Antibody Fv mutants against a peptidylprolyl isomerase

The target is a eukaryotic peptidylprolyl isomerase: MGVQREILRMGNGKDHPKPGDPVELNYTGYLYDESNPDHHKGKEFDSSKRQGPLKATIGTGDVIRGWDEGVPQMTLGEKAILTMSGDYAYGEKGFPGLIPPNASLVFEVELLKIRNQCI

The starting Fv, numbered sequentially along each chain: VH: EVQLVESGAEVKKPGSSVKVSCKASGDNFYRSMYSWVRQAPGQGLEWMGGIILPYDLLNYAQKFQGRVTITADESTSTAYMELSSLRSEDTAVYYCARKPPSLSRDALSYFSMDVWGQGTTVTVSS VL: QSALTQPASVSGSLGQSVTISCTGSSSNIGYYDGVSWYQQHPGKAPNLMIYDSTRQSGVSNRFSGSKSGNTASLTISGLQAEDEADYYCSSVTSSGIVVFGGGTKLTVL

Predicted structure:
């Protein structure tokens, strides 16, 4: 199934992260729940709320595949829902105790910074 | 360099509780898993439980479920383990240990323990 | 009863190689990568030597880890006196519980 993006708030429409770019993101991650009409958001398992924006490098395999492929589609300042199948997340092994095997995930993601550029 | 400094040795009576602290220095306290591992005299390592701080995920070994409570105080960079209803067989050295996060797709890396405290001896005697 | 089975002791002479086994099941070692090996000298905290097959910083290349099926192995080549210690393997279960082997005392003859 891969990763699918739904825009909640438009970014600048032109600046995308490229492979190897450092980015800063706010995010909240949920298990996928087909029964929830609010973007299929199930149980929350992670967020940037306590520790502030996540600093990461995109397109290098440092993060799960759904982020490596979904975040480059976003533009600076955008907030989006990224929905991904298990093989784009933690796969058949999952994250023991946190994310079941083959679980699909939903992330609400806000792209705050690409390299030194921000809104 | 990351260091874990545990609280001092304790002598306790059966039926009481003990709370061991583990203060982290050097690195980001919040992006880590903290585990508690004990070792009775002459015996092997026994994992009691852990907390993965980015997710507030608590896991306890079944043997200790209901008697162990693991908490963390982000403002002091300190993890805690409290063991209640102490018995003589709880006499052991109690280690805290941690793994800094990698934010990688290798979720299993959180379950190794690369930094250890020096241990806290807890003696339970009547 | 450990979920992971290690021999209680192994021995080897200076300069020789020894292998310490760690046997679990298809629900832990047979399914999950990331078996860890710890060295513990008397009176000291355990020290992580190997995660999966990767040696930790400062660990001699005489130490190597491997896995086949439900069994992980720690091999120590070129035995030295300081290698005399207790060695523990660990793995994870699907519920996020860490399990240790019972430990192996290595004696260097």
């Amino acid at each position: 199934m891969g990763v699918q993006r739904e825009i909640l708030r438009m970014g600048n429409g032109k600046d995308h992260p490229k492979p190897g770019d450092p980015v800063e993101l706010n995010y909240t991650g949920y298990l996928y729940d087909e029964s929830n009409p609010d973007h299929h958001k199930g149980k929350e398992f992670d967020s940037s709320k306590r520790q502030g924006p996540l600093k990461a490098t995109i397109g290098t395999g440092d993060v799960i595949r759904g982020w490596d492929e979904g975040v480059p589609q976003m533009t600076l300042g955008e907030k989006a829902i990224l929905t991904m199948s298990g093989d784009y997340a933690y796969g058949e092994k999952g994250f023991p105790g946190l994310i079941p095997p083959n679980a699909s995930l939903v992330f609400e993601v806000e792209l705050l910074k690409i390299r030194n550029q921000c809104i | 360099e990351v260091q874990l400094v545990e609280s001092g040795a304790e002598v306790k009576k059966p039926g009481s509780s003990v709370k061991v602290s583990c203060k982290a220095s050097g690195d980001n306290f919040y992006r880590s898993m903290y585990s508690w591992v004990r070792q009775a005299p002459g015996q092997g390592l026994e994992w009691m439980g852990g907390i993965i701080l980015p997710y507030d995920l608590l896991n306890y070994a079944q043997k200790f479920q209901g008697r162990v409570t693991i908490t963390a105080d982000e403002s002091t960079s300190t993890a805690y383990m409290e063991l209640s209803s102490l018995r003589s067989e709880d006499t052991a050295v109690y280690y805290c240990a941690r793994k800094p996060p990698s934010l990688s797709r290798d979720a299993l890396s959180y379950f190794s323990m690369d930094v250890w405290g020096q241990g806290t001896t807890v003696t339970v005697s009547s | 009863q450990s979920a992971l089975t290690q021999p209680a002791s192994v021995s080897g002479s200076l300069g020789q190689s020894v292998t310490i086994s760690c046997t679990g099941s298809s629900s832990n070692i047979g399914y999950y990568d990331g078996v860890s090996w710890y060295q513990q000298h008397p009176g000291k905290a355990p020290n992580l030597m190997i995660y999966d097959s990767t040696r930790q910083s400062g660990v001699s290349n005489r130490f190597s880890g491997s896995k086949s099926g439900n069994t992980a192995s720690l091999t120590i080549s070129g035995l030295q006196a300081e290698d005399e210690a207790d060695y523990y393997c660990s793995s994870v279960t699907s519920s996020g519980i860490v399990v240790f082997g019972g430990g192996t005392k290595l004696t260097v003859l």

Nothing here is measured, as all structures and outcomes are computed predictions.

VH Leu103Tyr replaces a CDR-H3 leucine that rests against target Leu54. Predicted affinity is about the same, and the starting design stays. The tyrosine also touches Leu54, apparently doing the same job, while VH Arg31 picks up target Gln51.

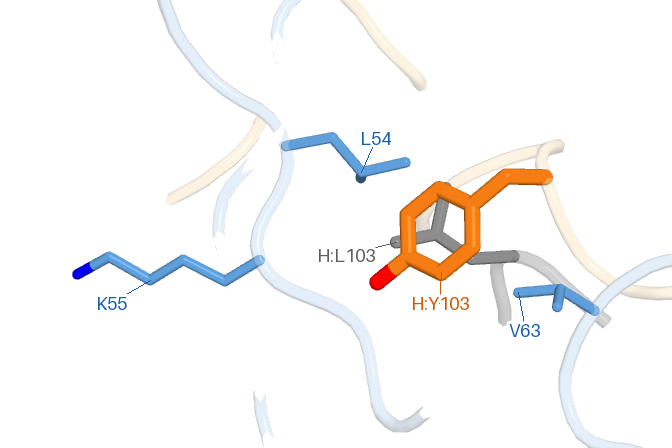
VH Leu103Tyr, with the old side chain in gray, the new one in orange, and target Leu54, Lys55 and Val63 in blue. Only one of the repeated predictions is pictured each time, with dashes for its possible hydrogen bonds; the discussion ignores those that don't recur across predictions.

VH Tyr110Ala removes a CDR-H3 ring that lies against target Phe95. This is expected to enhance affinity, and the mutant becomes the best design so far. Alanine still reaches Phe95, while VH Leu103 trades target Leu54 for Trp67 and a backbone hydrogen bond with Ile64. Less bulk may let the loop settle differently.

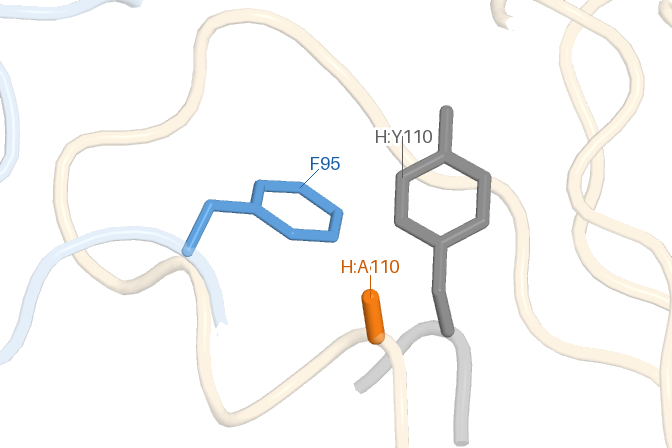
VH Tyr110Ala beside target Phe95.

VH Ala107Phe enlarges a CDR-H3 residue tucked against target Tyr90 and Phe95. The replacement is expected to reduce affinity and is dropped. No reliable binding arrangement emerges, possibly because a ring cannot fit where the methyl group sits.

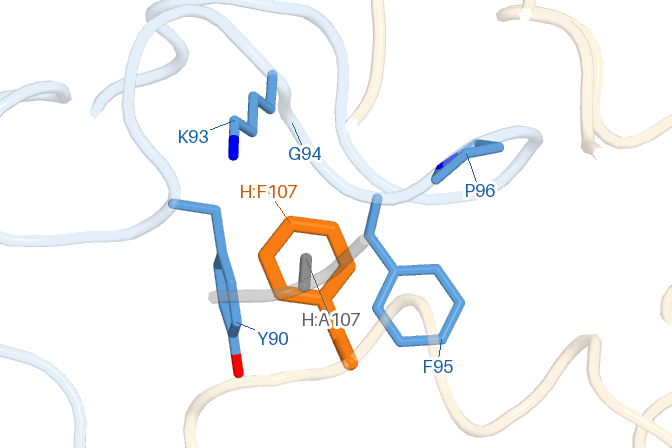
VH Ala107Phe with target Tyr90, Phe95 and Pro96.

VH Pro54Ala changes a CDR-H2 proline that grazes target Asp46. Enhanced affinity is predicted, so alanine is carried forward. It brushes target Phe45, and VH Asn28 gains a hydrogen bond to target Gln51. Meanwhile VH Tyr55 loses target Phe45, and VH Arg105 loses target Arg65 and its salt bridge to Asp68. Removing proline's constraint may help the neighboring loops adjust.

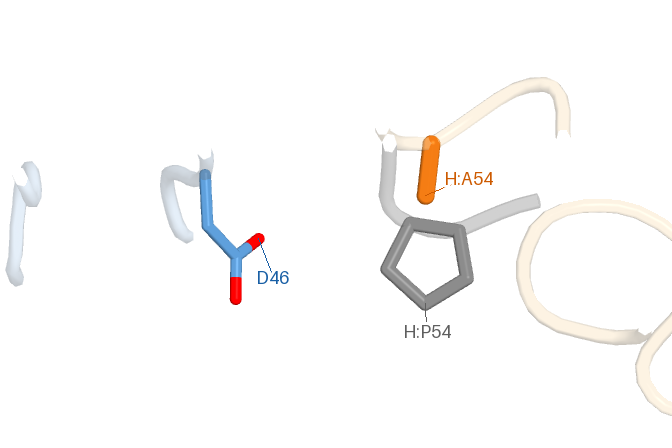
VH Pro54Ala near target Asp46.

VH Ala54Phe puts a ring at that same position, where alanine lightly touches target Phe45. This is expected to reduce affinity greatly, and alanine stays. The complex cannot be modelled with confidence. Since alanine outperforms both proline and phenylalanine, space here is probably tight.

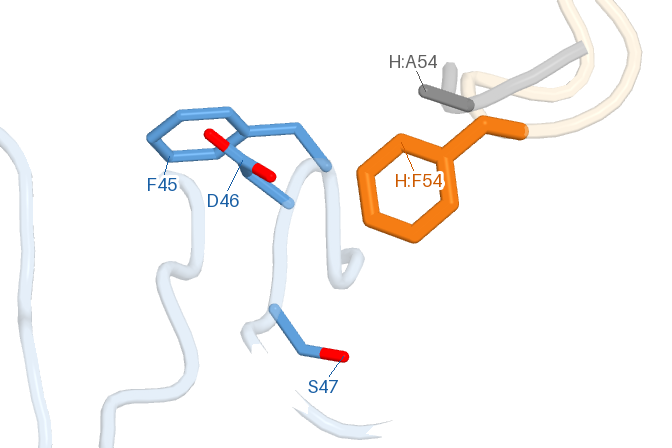
VH Ala54Phe with target Phe45, Asp46 and Ser47.

VH Arg31Gln replaces a CDR-H1 arginine that forms a salt bridge with target Asp46 and hydrogen bonds to Tyr27, Gln51 and the Ser47 backbone. A large reduction in affinity is expected, so arginine is retained. Glutamine merely leans on target Gln51, and VH Asn28 loses its bond to that residue. The shorter, neutral side chain seems unable to sustain this polar network.

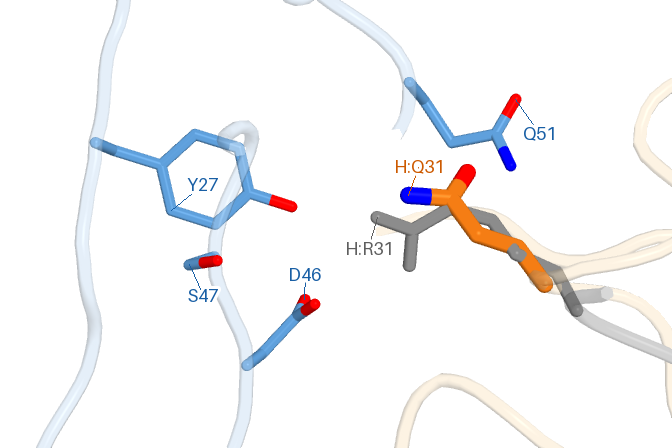
VH Arg31Gln with target Tyr27, Asp46, Ser47 and Gln51.

VH Tyr30Asp exchanges a CDR-H1 ring lying on target Arg50 and Gln51 for a short acid. Predicted affinity is sharply reduced, and the mutant is set aside. Its placement on the target is uncertain. A negative charge near Arg50 apparently cannot substitute for the ring's broad surface.

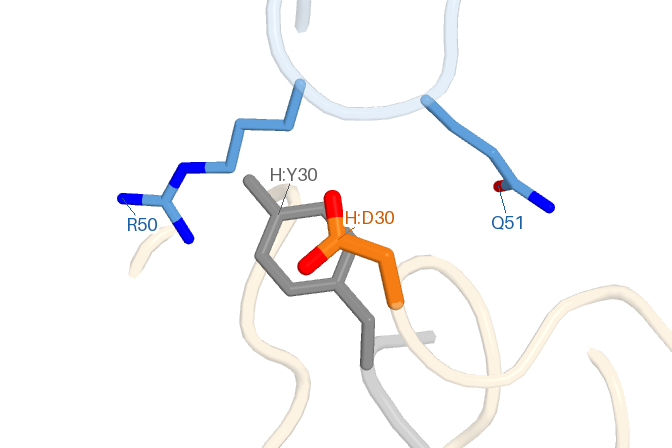
VH Tyr30Asp beside target Arg50 and Gln51.

VL Gly96Asn adds a side chain where CDR-L3 skims target Pro96 and Gly97. It is expected to reduce affinity, so glycine remains. Asparagine contacts target Pro96, but VH Leu108 loses that proline, VH Phe111 loses target Phe95, and VL Tyr31 loses its hydrogen bond to the target Glu92 backbone. The added bulk may displace these neighbors.

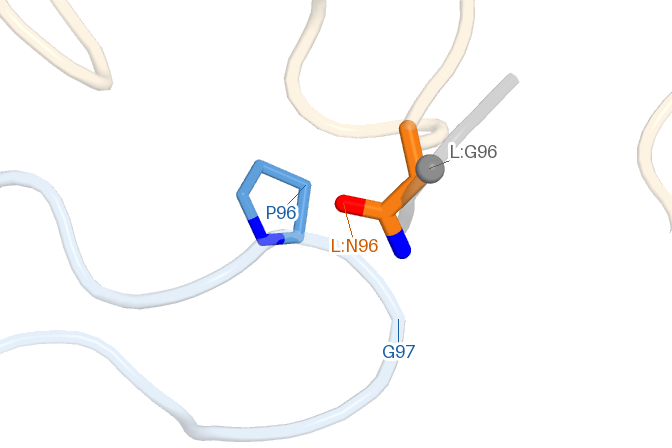
VL Gly96Asn beside target Pro96 and Gly97.

VH Pro101Leu alters a CDR-H3 proline with no consistent target contact. The replacement is expected to enhance affinity greatly and joins the best design so far. Leucine only grazes target Phe95, but VH Ile52 gains contact with that ring and VH Leu103 with target Val63, while VH Arg31 releases target Ser47. Leucine's own contact hardly explains so large an effect, which may come from a change in loop shape.

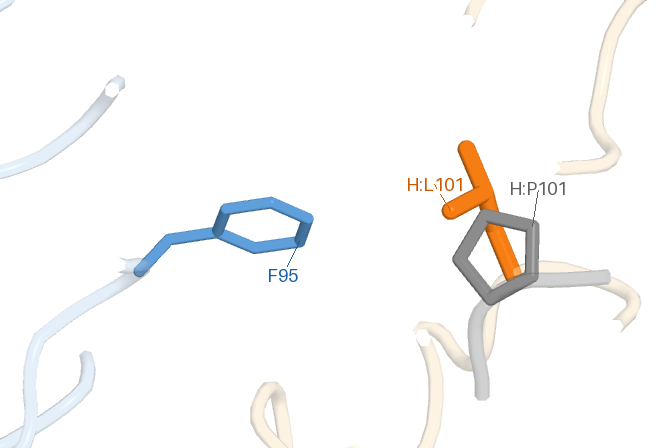
VH Pro101Leu near target Phe95.

VH Ser104Gln lengthens a CDR-H3 residue that shares a backbone hydrogen bond with target Asp62. The prediction is reduced affinity, and serine is kept. The bond disappears, leaving glutamine in faint contact with target Asp62, Val63, Ile64 and Tyr90. VH Leu103 also shifts from target Leu54 and Val63 to Tyr27 and Trp67, suggesting that the longer side chain disturbs the loop's fit.

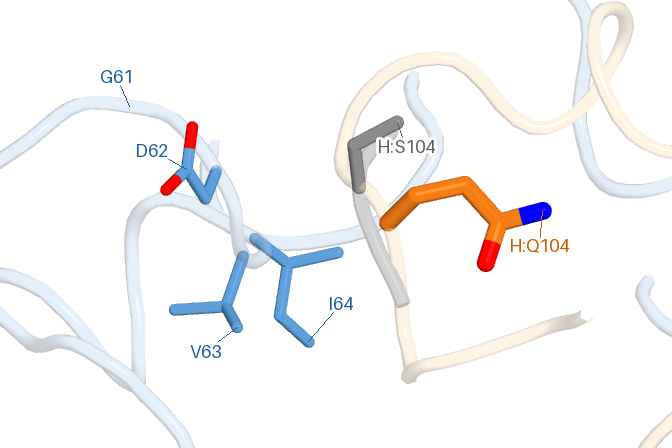
VH Ser104Gln with target Gly61, Asp62, Val63 and Ile64.

VL Thr93Tyr changes a CDR-L3 residue at the edge of target Pro96. Expected affinity is essentially unchanged, so threonine stays. Tyrosine makes the same marginal contact, and its ring appears to find no further partner.

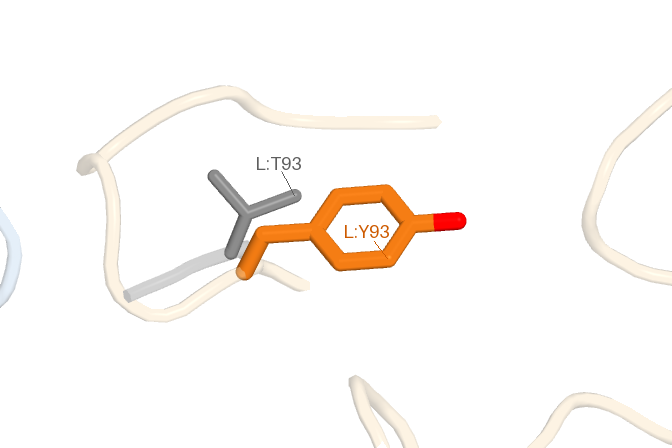
VL Thr93Tyr, with no target residue close enough to be drawn.

VH Tyr55Trp enlarges a CDR-H2 ring set against target Asp46, Phe95 and Leu98. The mutant is predicted to bind about as well as the best design so far and is not adopted. Tryptophan keeps those partners, adds target Phe45, Tyr90 and Ile99, and hydrogen bonds to Asp46, while VH Phe111 loses target Pro96. The contacts do not clearly explain why this wider reach brings no gain.

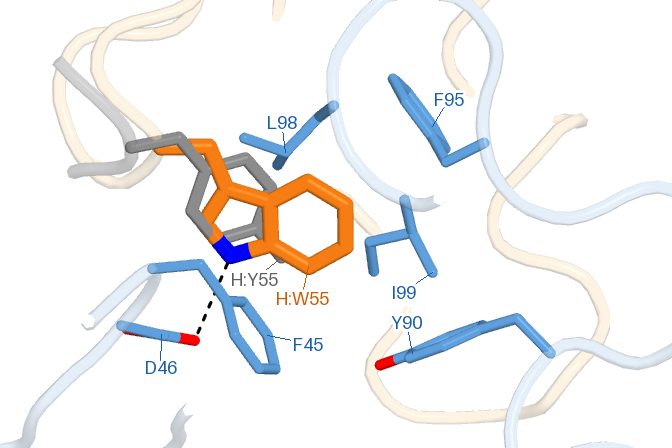
VH Tyr55Trp among target Phe45, Asp46, Tyr90, Phe95, Leu98 and Ile99.

VL Ser94Leu replaces a CDR-L3 serine in light contact with target Pro96 and Gly97. Little change in affinity is expected, and serine remains. Leucine forms a backbone hydrogen bond with Gly97, while VH Arg31 loses its bond to target Tyr27. The two changes may offset each other.

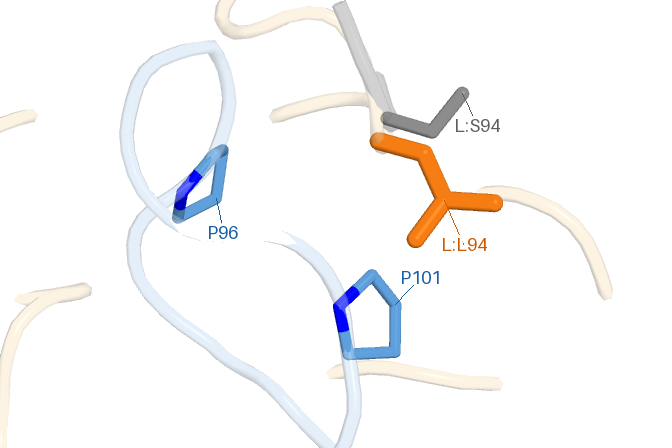
VL Ser94Leu with target Pro96 and Pro101.

VH Leu103Tyr is tried again, now that the leucine touches target Leu54 and Val63 and shares a backbone hydrogen bond with Ile64. Here it is expected to enhance affinity and is carried forward. Tyrosine preserves those contacts and both presses against and hydrogen bonds to target Tyr27, which VH Arg31 releases. The replacements kept since the first attempt may have brought Tyr27 within the ring's reach, though none can be singled out.

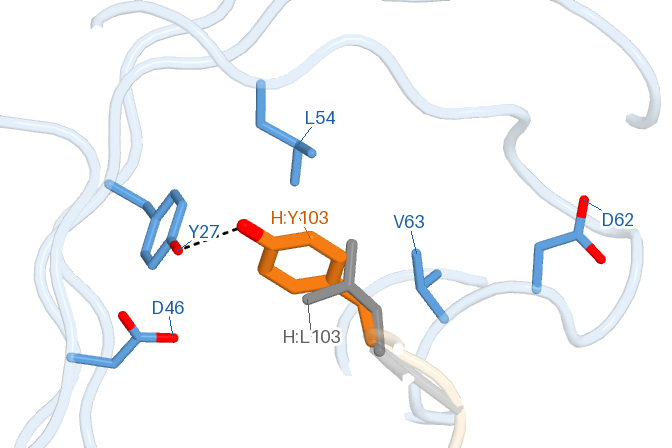
VH Leu103Tyr with target Tyr27, Leu54 and Val63.

VH Phe111Tyr adds a hydroxyl to a CDR-H3 ring that covers target Phe95 and Pro96. Predicted affinity holds about level, so phenylalanine stays. Tyrosine keeps both contacts and hydrogen bonds to the Pro96 backbone, while VH Ala110 loses target Phe95. The new bond may only repay the cost of taking the hydroxyl out of water.

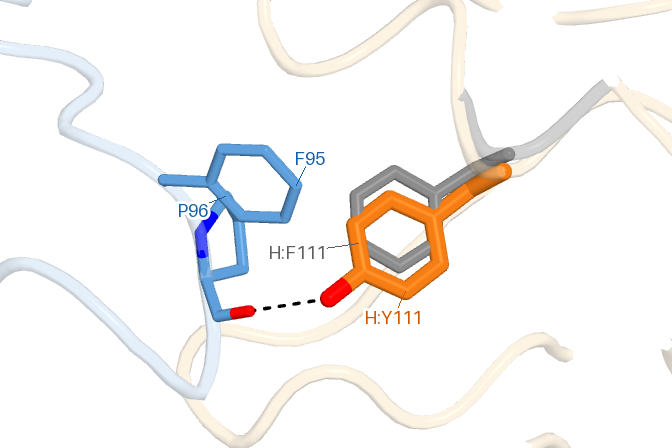
VH Phe111Tyr beside target Phe95 and Pro96.

VH Tyr103Ser shortens the residue that engages target Tyr27, Leu54, Val63 and the Ile64 backbone. This is expected to reduce affinity severely, and tyrosine is retained. Serine exchanges all those contacts for a hydrogen bond to the target Asp62 backbone. A hydroxyl seems insufficient without a large hydrophobic body behind it.

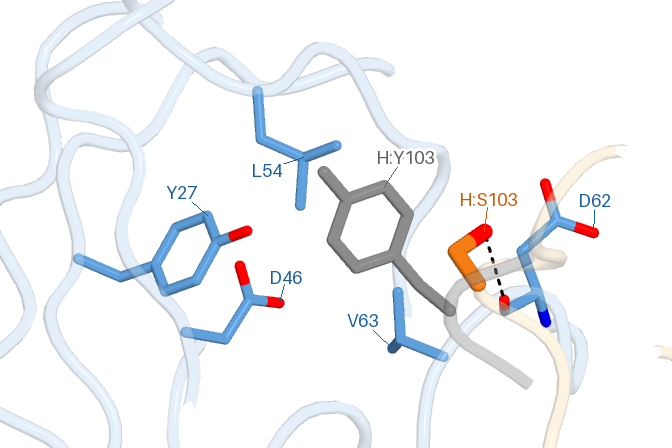
VH Tyr103Ser with target Tyr27, Leu54, Asp62 and Val63.

The best design overall carries VH Pro54Ala + Pro101Leu + Leu103Tyr + Tyr110Ala, with VL unchanged. Its interface is modelled confidently, and its predicted affinity is far above that of the start.

Its sequence: VH: EVQLVESGAEVKKPGSSVKVSCKASGDNFYRSMYSWVRQAPGQGLEWMGGIILAYDLLNYAQKFQGRVTITADESTSTAYMELSSLRSEDTAVYYCARKPLSYSRDALSAFSMDVWGQGTTVTVSS VL: QSALTQPASVSGSLGQSVTISCTGSSSNIGYYDGVSWYQQHPGKAPNLMIYDSTRQSGVSNRFSGSKSGNTASLTISGLQAEDEADYYCSSVTSSGIVVFGGGTKLTVL

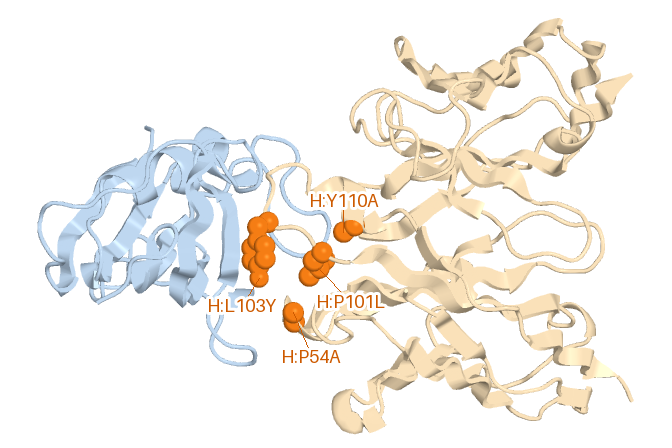
The final complex, with the target in pale blue, the Fv in pale orange and the side chains that differ from the start as orange spheres.

Against this target, the predictions favor a hydrophobic cover over target Phe95 and Pro96, supplied by VH Ile52, Tyr55, Ala107, Leu108, Ala110 and Phe111 together with VL Tyr32. Beside it, VL Tyr31 and Asp33 engage target Lys93, though no mutant tests them. VH 103 needs a large side chain against target Leu54 and Val63, preferably tyrosine when it can reach Tyr27. In CDR-H1, the predictions favor VH Tyr30 lying on target Arg50 and Gln51, and the positive charge of VH Arg31 paired with target Asp46.

Loop fit appears to matter as well. Small residues are preferred at VH 54, 104, 107 and 110 and at VL 96, and leucine is preferred over proline at VH 101. The predictions argue against adding bulk at those small positions or putting short polar residues at VH 30, 31 or 103. Larger side chains at VH 55 and 111 or VL 93 and 94 bring no expected gain in affinity, even where they add contacts.